# Design review: a nanobody against an ArsR family regulator

The starting design is a nanobody (VHH) that lays its CDR3 loop along a strand of the target, an ArsR family transcriptional regulator from Nitrososphaerota. Every structure and verdict on binding here is computed, not measured.

Target sequence: MTYRVRISVGGLEIELEGDREFIEEKFSDLSWLDKVLEKIKAHESIKQVELIGEKMSFTEYVDEIEPETHPQRFLTIAYYLHKHEGKDVTYDDVKEYYQRVRWPMPKNLSDVMSDLIKDGYMEEAGRREGKKTFRILRKGIKYVESKFRGEER

Starting nanobody: QVQLQESGGGLVQAGGSLRLSCAVSGSTASIYENGWYRQAPGKQREFVASIDDDGDTKYRDSVKGRFTISRDNAKNTVYLQMNSLKPEDTAVYYCNALEEDIGRRIYFRPYWGQGTQVTVSS

Co-folded model of the target and the binder:
Amino acid sequence: MTYRVRISVGGLEIELEGDREFIEEKFSDLSWLDKVLEKIKAHESIKQVELIGEKMSFTEYVDEIEPETHPQRFLTIAYYLHKHEGKDVTYDDVKEYYQRVRWPMPKNLSDVMSDLIKDGYMEEAGRREGKKTFRILRKGIKYVESKFRGEER
Amino acid sequence: QVQLQESGGGLVQAGGSLRLSCAVSGSTASIYENGWYRQAPGKQREFVASIDDDGDTKYRDSVKGRFTISRDNAKNTVYLQMNSLKPEDTAVYYCNALEEDIGRRIYFRPYWGQGTQVTVSS
Repeated sequence: MTYRVRISVGGLEIELEGDREFIEEKFSDLSWLDKVLEKIKAHESIKQVELIGEKMSFTEYVDEIEPETHPQRFLTIAYYLHKHEGKDVTYDDVKEYYQRVRWPMPKNLSDVMSDLIKDGYMEEAGRREGKKTFRILRKGIKYVESKFRGEER
Repeated sequence: QVQLQESGGGLVQAGGSLRLSCAVSGSTASIYENGWYRQAPGKQREFVASIDDDGDTKYRDSVKGRFTISRDNAKNTVYLQMNSLKPEDTAVYYCNALEEDIGRRIYFRPYWGQGTQVTVSS
């Protein structure tokens, strides 16, 4: 006999599946649940949304991360594609995502990307359908996840 | 999906020792906790020991000091060292993996092995 127990805490939903004996054991000592909640609180809000498990739309990422500069916006796009689609970014992807959220385009996309590569956030990766691709590096991933607050680490 | 296979059960005299192993395979990256449970004939299944992804352990009071749970992450194997065995430890021992599946909710799903018999003679 399988049961499902759902718990709502601060807008977060957690569901435990199991038979009666397993459910009773898990609820006899809630330390496991306290650890789950503590781990969620230790991360930035973008990690909390990912733990809730909805695939965020790009617009929702932008609302959460609030990138302000072109380098930050490029990194947010690259992070989104890397995280949720397993893809490197093209300049066409940048144009598409800028248009989705109505960001004004930079005058020169390659200048922005070149600076990101020079600073170690991005690298040229290869080609997809004949177009150059660029990959976000670990330094760039951490920068996005901190909401561009690298000094607060 | 997660698959579990226990080994190491058998017959042992009271005061003896056994070591149970649980090989964990499949999609193991999301395992939050591993555990051991046991069921004697005519009784409900009961918790024995657990180890979480931080390495923190818990034990049923009646086995504290006699049983030790451990995990080798490189081999994806969970162990239960059982010392000073008593006839009341006679049961089928099941290993367990609790999967954390992060979607719109955080889902915790248990997976169970087939069990291994431990018999402690007096």

Numbering is sequential along each chain. Binder I106 and F108 form backbone hydrogen bonds with target E13, E15 and E17, while their side chains rest on a hydrophobic patch between that strand and a helix. Aspartates in CDR2 face K35 and K39 on this helix, and binder Y37, L98, P110 and W112 gather around target F22. Each step mutates the template, meaning the best design so far.

## The CDR3 strand

Step 1 is I106->L + F108->W. I106 touches target L12, I14 and I40, and F108 touches target I14, L16, W32 and V36. The model says the pair weakens the interface, so the template stays. No reliable pose emerges. Tryptophan may be too bulky, but its effect cannot be separated from the leucine's.

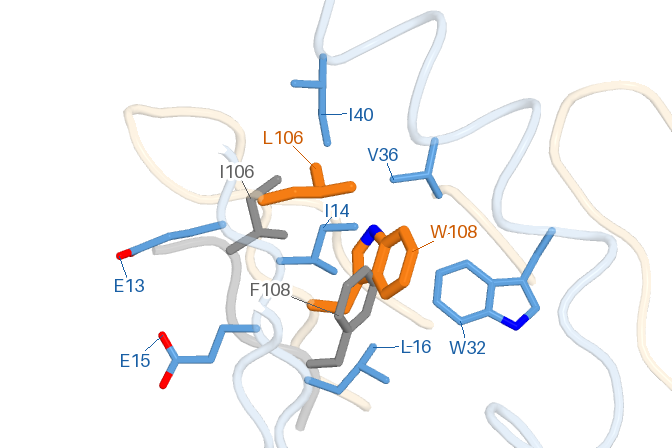
I106->L + F108->W near target I14, L16, W32 and I40, with old side chains gray, new ones orange and target residues blue. Dashes in these pictures mark polar contacts in a single prediction; a bond that most other predictions lack is treated as absent in the text.

Step 2, D53->P + F108->H, replaces the same phenylalanine and an aspartate that forms a salt bridge with target K39. The variant is predicted to associate less readily than the template and is dropped. Its placement is again uncertain. A polar ring on the hydrophobic patch, the lost charge or a proline constraining CDR2 could each be responsible.

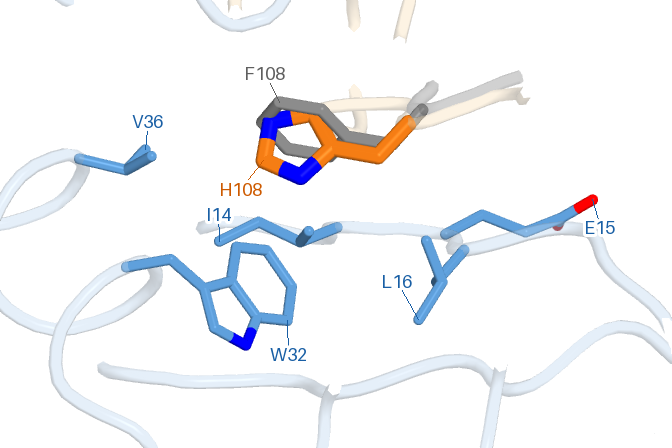
F108->H laid onto the earlier pose, beside target I14, L16, W32 and V36.

Step 3, Y107->R, changes a tyrosine lying against target E15. With this mutation the nanobody is expected to bind more tightly, and the variant becomes the template. R107 keeps the contact and adds a salt bridge to E15. A positive charge plausibly suits this glutamate-rich strand, although the pose also shifts, so the bridge may not be the whole explanation.

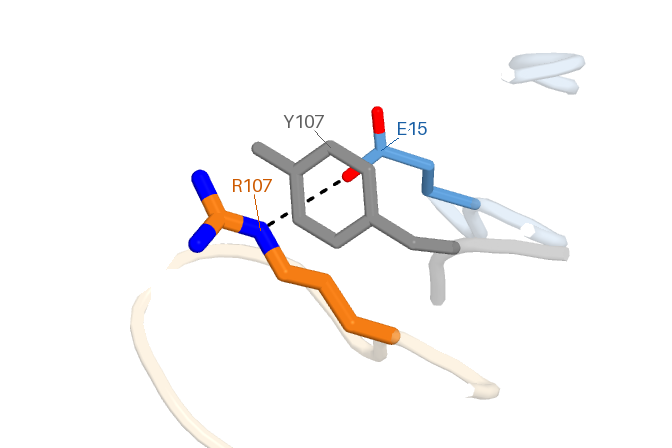
Y107->R beside target E15.

## CDR1 and the strand's neighbours

Step 4 is Y32->F + E100->M. Binder Y32 rests on target V36, while E100 has no steady partner. The pair leaves the modelled hold tighter, and both mutations are carried forward. In a shifted pose, F32 meets target W32, V36 and K39, while M100 makes no lasting contact. Losing the hydroxyl may let the ring settle on the helix, and removing an acid may help against a glutamate-rich target. Neither effect is isolated.

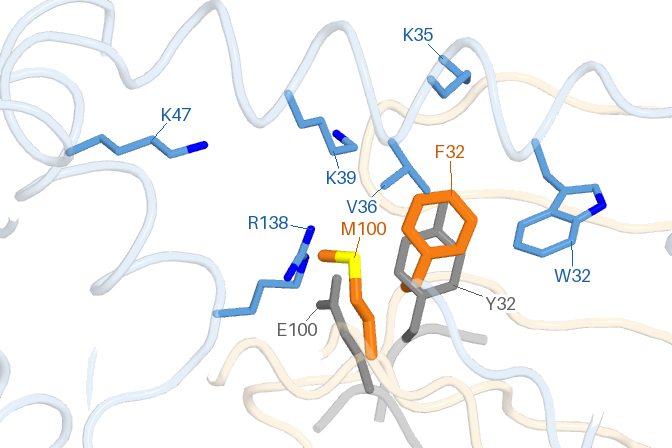
Y32->F + E100->M with target W32, K35, V36 and K39.

Step 5, R107->N + P110->M, alters the arginine paired with target E15 and a proline seated on target E17, G18 and F22. The predicted interface weakens greatly, and both are discarded. The model cannot place this variant with confidence, so contacts offer no explanation. Asparagine does lack the charge and generally favors strands poorly, while methionine gives up proline's rigidity.

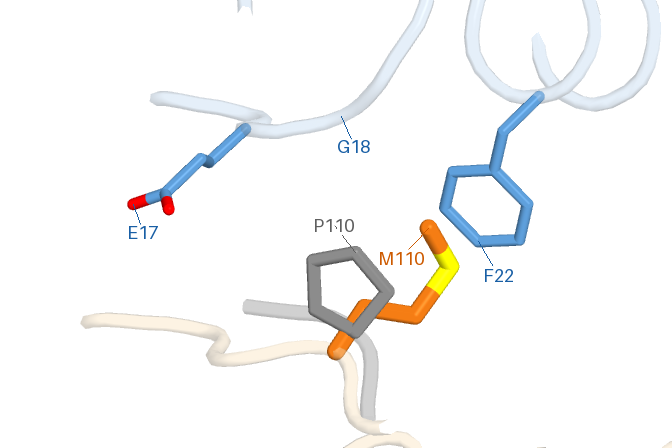
P110->M laid onto the earlier pose, near target E17, G18 and F22.

Step 6 is A29->S + R109->Q. A29 has no stable contact, whereas R109 lies against target E17 and forms a salt bridge with it. The variant is computed to associate about as readily as the template, which is retained. S29 is also without a partner, and Q109 only grazes E17, suggesting that this bridge is dispensable.

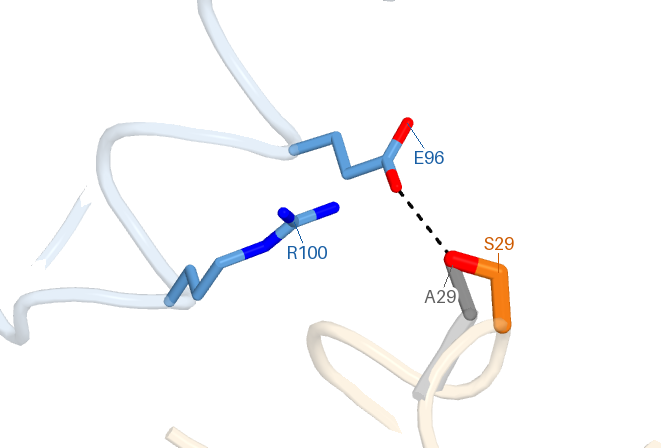
A29->S near target E96 and R100, with the old binder laid onto the new pose.

## The hydrophobic patch

Step 7, A29->V + F108->L, changes the same alanine and the ring that contacts target I14, L16, W32 and V36. Predicted binding is tighter, and this becomes the template. L108 keeps the backbone bonds and all that packing except I14, and V29 makes no steady contact. Binder M100 now reaches target V36 and K39, while I106 loses target L12. The smaller leucine may let the loop settle against the helix, though an indirect contribution from V29 remains possible.

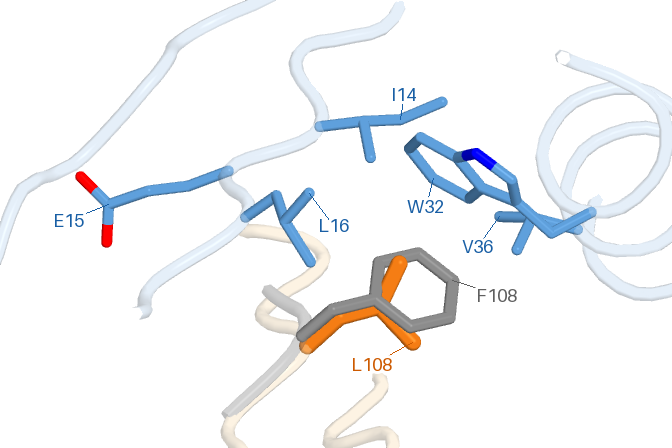
F108->L among target I14, L16, W32 and V36, with the old binder laid onto the new pose.

Step 8 is D54->F + L108->F. D54 pairs with target K35 and K39, and L108 sits on target L16, W32 and V36. The computed hold is looser, so neither is kept. F54 lies against target K35, E38 and K39 without salt bridges. F108 regains target I14, but M100 loses V36. The cost could come from the missing charge, the restored ring or both.

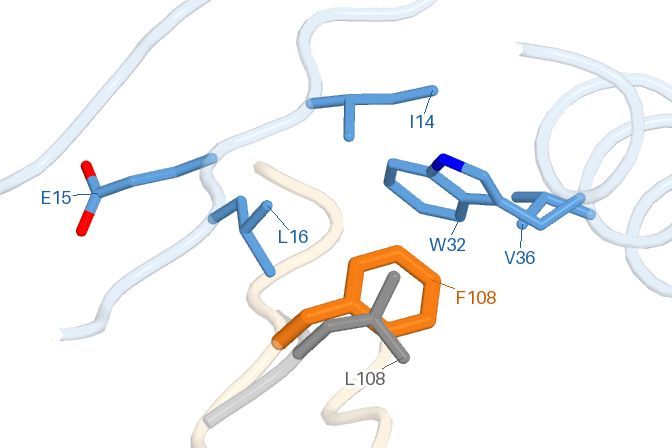
L108->F among target I14, L16, W32 and V36.

## The strand glutamates and target F22

Step 9, P110->V, replaces the proline on target E17, G18 and F22. The model rates the interface about as strong as before, and the template keeps proline. Valine still touches F22 and, having the amide hydrogen that proline lacks, forms a backbone bond with E17. Binder W112 gains a hydrogen bond to target D19, but L108 loses target L16 and W32, so gains and losses may cancel.

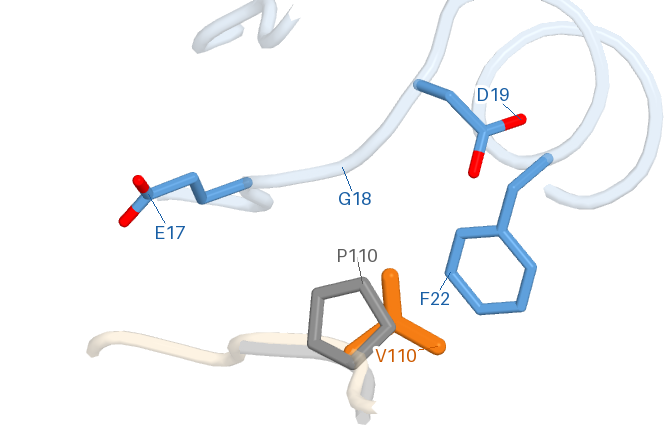
P110->V by target E17, G18, D19 and F22, with the old binder laid onto the new pose.

Step 10, R107->Y, reverts an arginine that now bridges target E15 and E17 but also lies near target R4. The variant is expected to associate about as readily as the template, and R107 stays. Tyrosine simply rests on E15. Arginine's advantage in step 3 therefore seems to depend on context, with repulsion from R4 perhaps offsetting its bridges here.

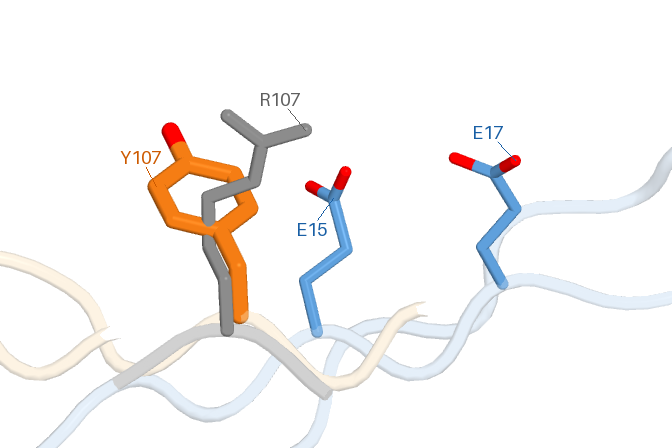
R107->Y beside target E15 and E17.

Step 11 is E33->S + L98->Y. E33 forms a salt bridge with target K26, and L98 leans on target F22. The nanobody is predicted to bind far more loosely, and the pair is rejected. S33 has no steady contact, while Y98 touches both F22 and K26. A likely reading is that the lysine loses its counter-charge and is crowded by a larger ring, though the share of each mutation is unknown.

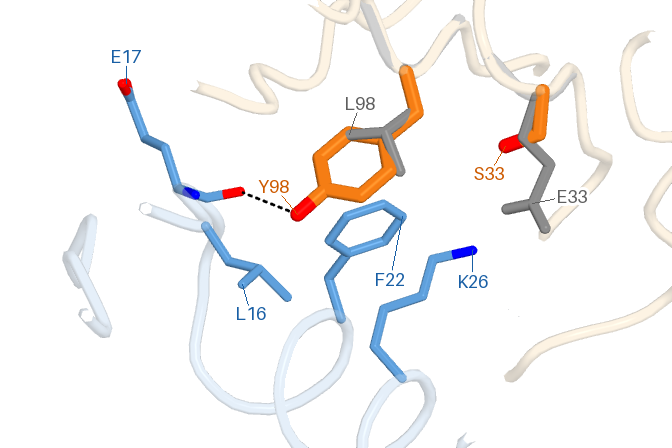
E33->S + L98->Y near target F22 and K26, with the old binder laid onto the new pose.

Step 12, S30->N + R109->K, changes a serine with no regular partner and the arginine bridged to target E17. The modelled hold tightens, and both enter the template. N30 has no partner either, and K109 touches E17 without the bridge. Farther away, binder Y37 gains packing and a hydrogen bond with target E25. The local contacts do not explain the gain, which may reflect better seating of the framework.

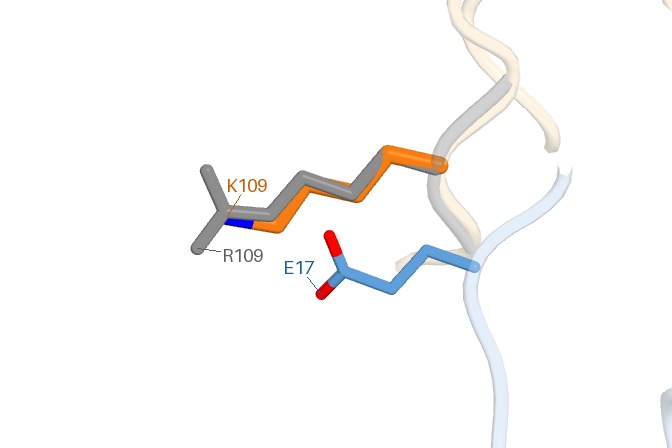
R109->K beside target E17, with the old binder laid onto the new pose.

## The CDR3 hydrophobic side chains and loop tip

Step 13 is I106->V + P110->V. I106 covers target L12, I14 and I40, and P110 covers target E17, G18 and F22. According to the model the interface weakens, so the template stands. V106 keeps its backbone bonds but no longer reaches L12, V110 bonds to E17 as before, and binder I102 moves from target I40 to H43. Since P110->V alone is neutral on an earlier template, the shorter side chain at 106 is the likelier cause.

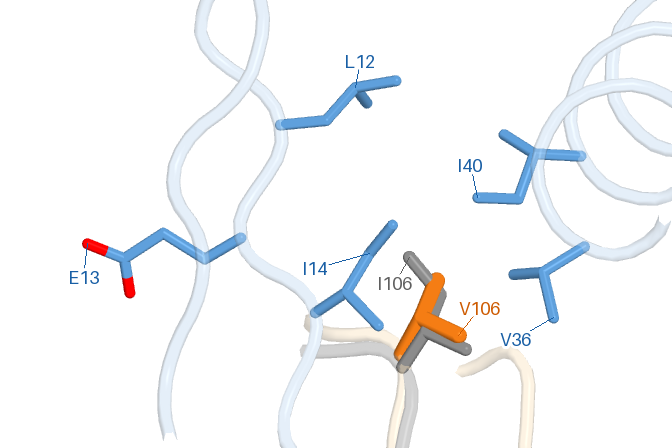
I106->V among target L12, I14 and I40.

Step 14, L108->V, shortens the leucine on target L16, W32 and V36. The variant is predicted to associate far less readily and is set aside. V108 keeps the backbone bonds but, of those three, touches only L16. The pose shifts, and binder D54 and D56 lose salt bridges to target K39 and K35 respectively. Valine appears too short to reach the helix, with consequences that spread to CDR2.

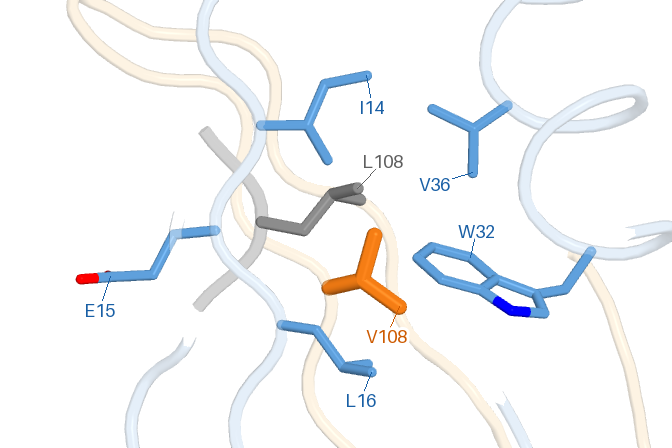
L108->V with target L16, W32 and V36.

Step 15, G103->Q, adds a side chain where the loop tip brushes target I52, G53, K55, M56, S57 and E60. Computed binding is looser, and glycine stays. In a shifted pose, Q103 only skims target H43. Binder R104 leaves M56, and target E13 loses both its salt bridge to R105 and its backbone bond to I106. Glycine's small size or flexibility probably lets the loop turn without disturbing the strand pairing.

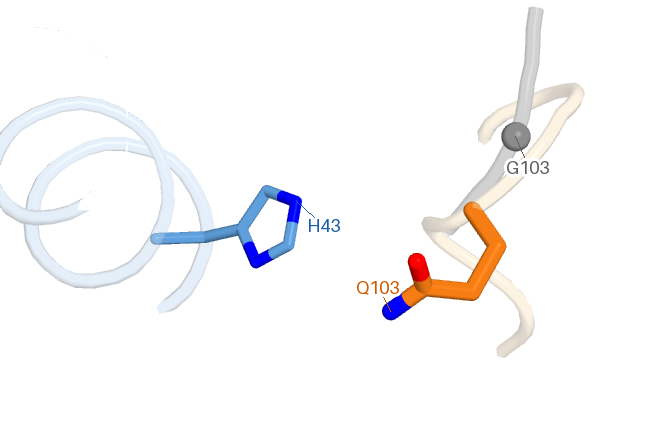
G103->Q near target H43, with the old binder laid onto the new pose.

Step 16 is L98->I + R104->H. L98 contacts target F22, while R104 lies on target M56 and has a backbone hydrogen bond to target E60. The pair loosens the predicted hold and is not adopted. I98 still meets F22, but H104 has no steady contact, Y37 loses its bond to target E25, and I102 leaves target I40. A released loop tip or altered packing around F22 could account for this.

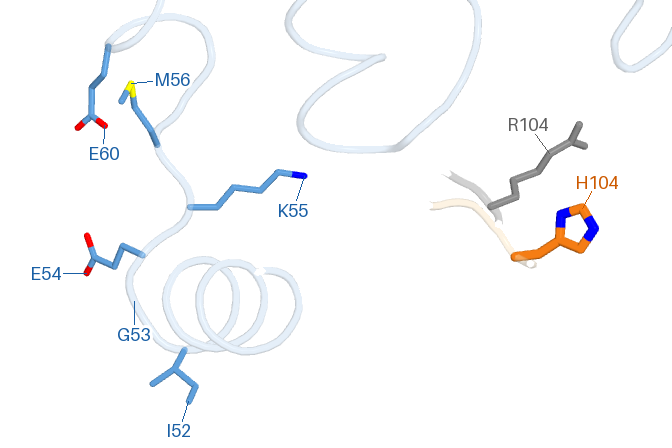
R104->H near target K55, M56 and E60.

## The whole interface

The best design is the template from step 12, carrying A29->V + S30->N + Y32->F + E100->M + Y107->R + F108->L + R109->K. It is predicted to bind far better than the start, with moderate confidence in the modelled interface.

Final nanobody: QVQLQESGGGLVQAGGSLRLSCAVSGSTVNIFENGWYRQAPGKQREFVASIDDDGDTKYRDSVKGRFTISRDNAKNTVYLQMNSLKPEDTAVYYCNALEMDIGRRIRLKPYWGQGTQVTVSS

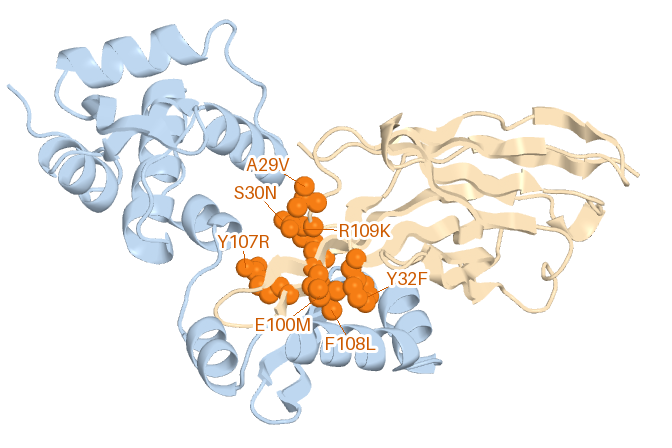
The final complex, with the target pale blue, the binder pale orange and side chains that differ from the start as orange spheres.

The predictions favor a binder that pairs its CDR3 backbone with target E13, E15 and E17 and fills the adjacent patch with medium-sized aliphatic side chains, isoleucine at 106 and leucine at 108. In the best design, hydrophobic F32 and M100 extend this cover along the helix, and Y37, L98, P110 and W112 surround target F22. Acids appear to suit the target's lysines, with binder E33 facing K26 and the CDR2 aspartates facing K35 and K39. Salt bridges from binder positions 107 and 109 seem less important, as 107 accepts arginine or tyrosine, and 109 accepts lysine, arginine or glutamine.

The predictions argue most directly against valine at 108 and glutamine in place of G103. Evidence from paired mutations also cautions against tryptophan or histidine at 108, shortening I106, replacing L98 or R104, combining N107 with M110, and removing the acids that face the target's lysines.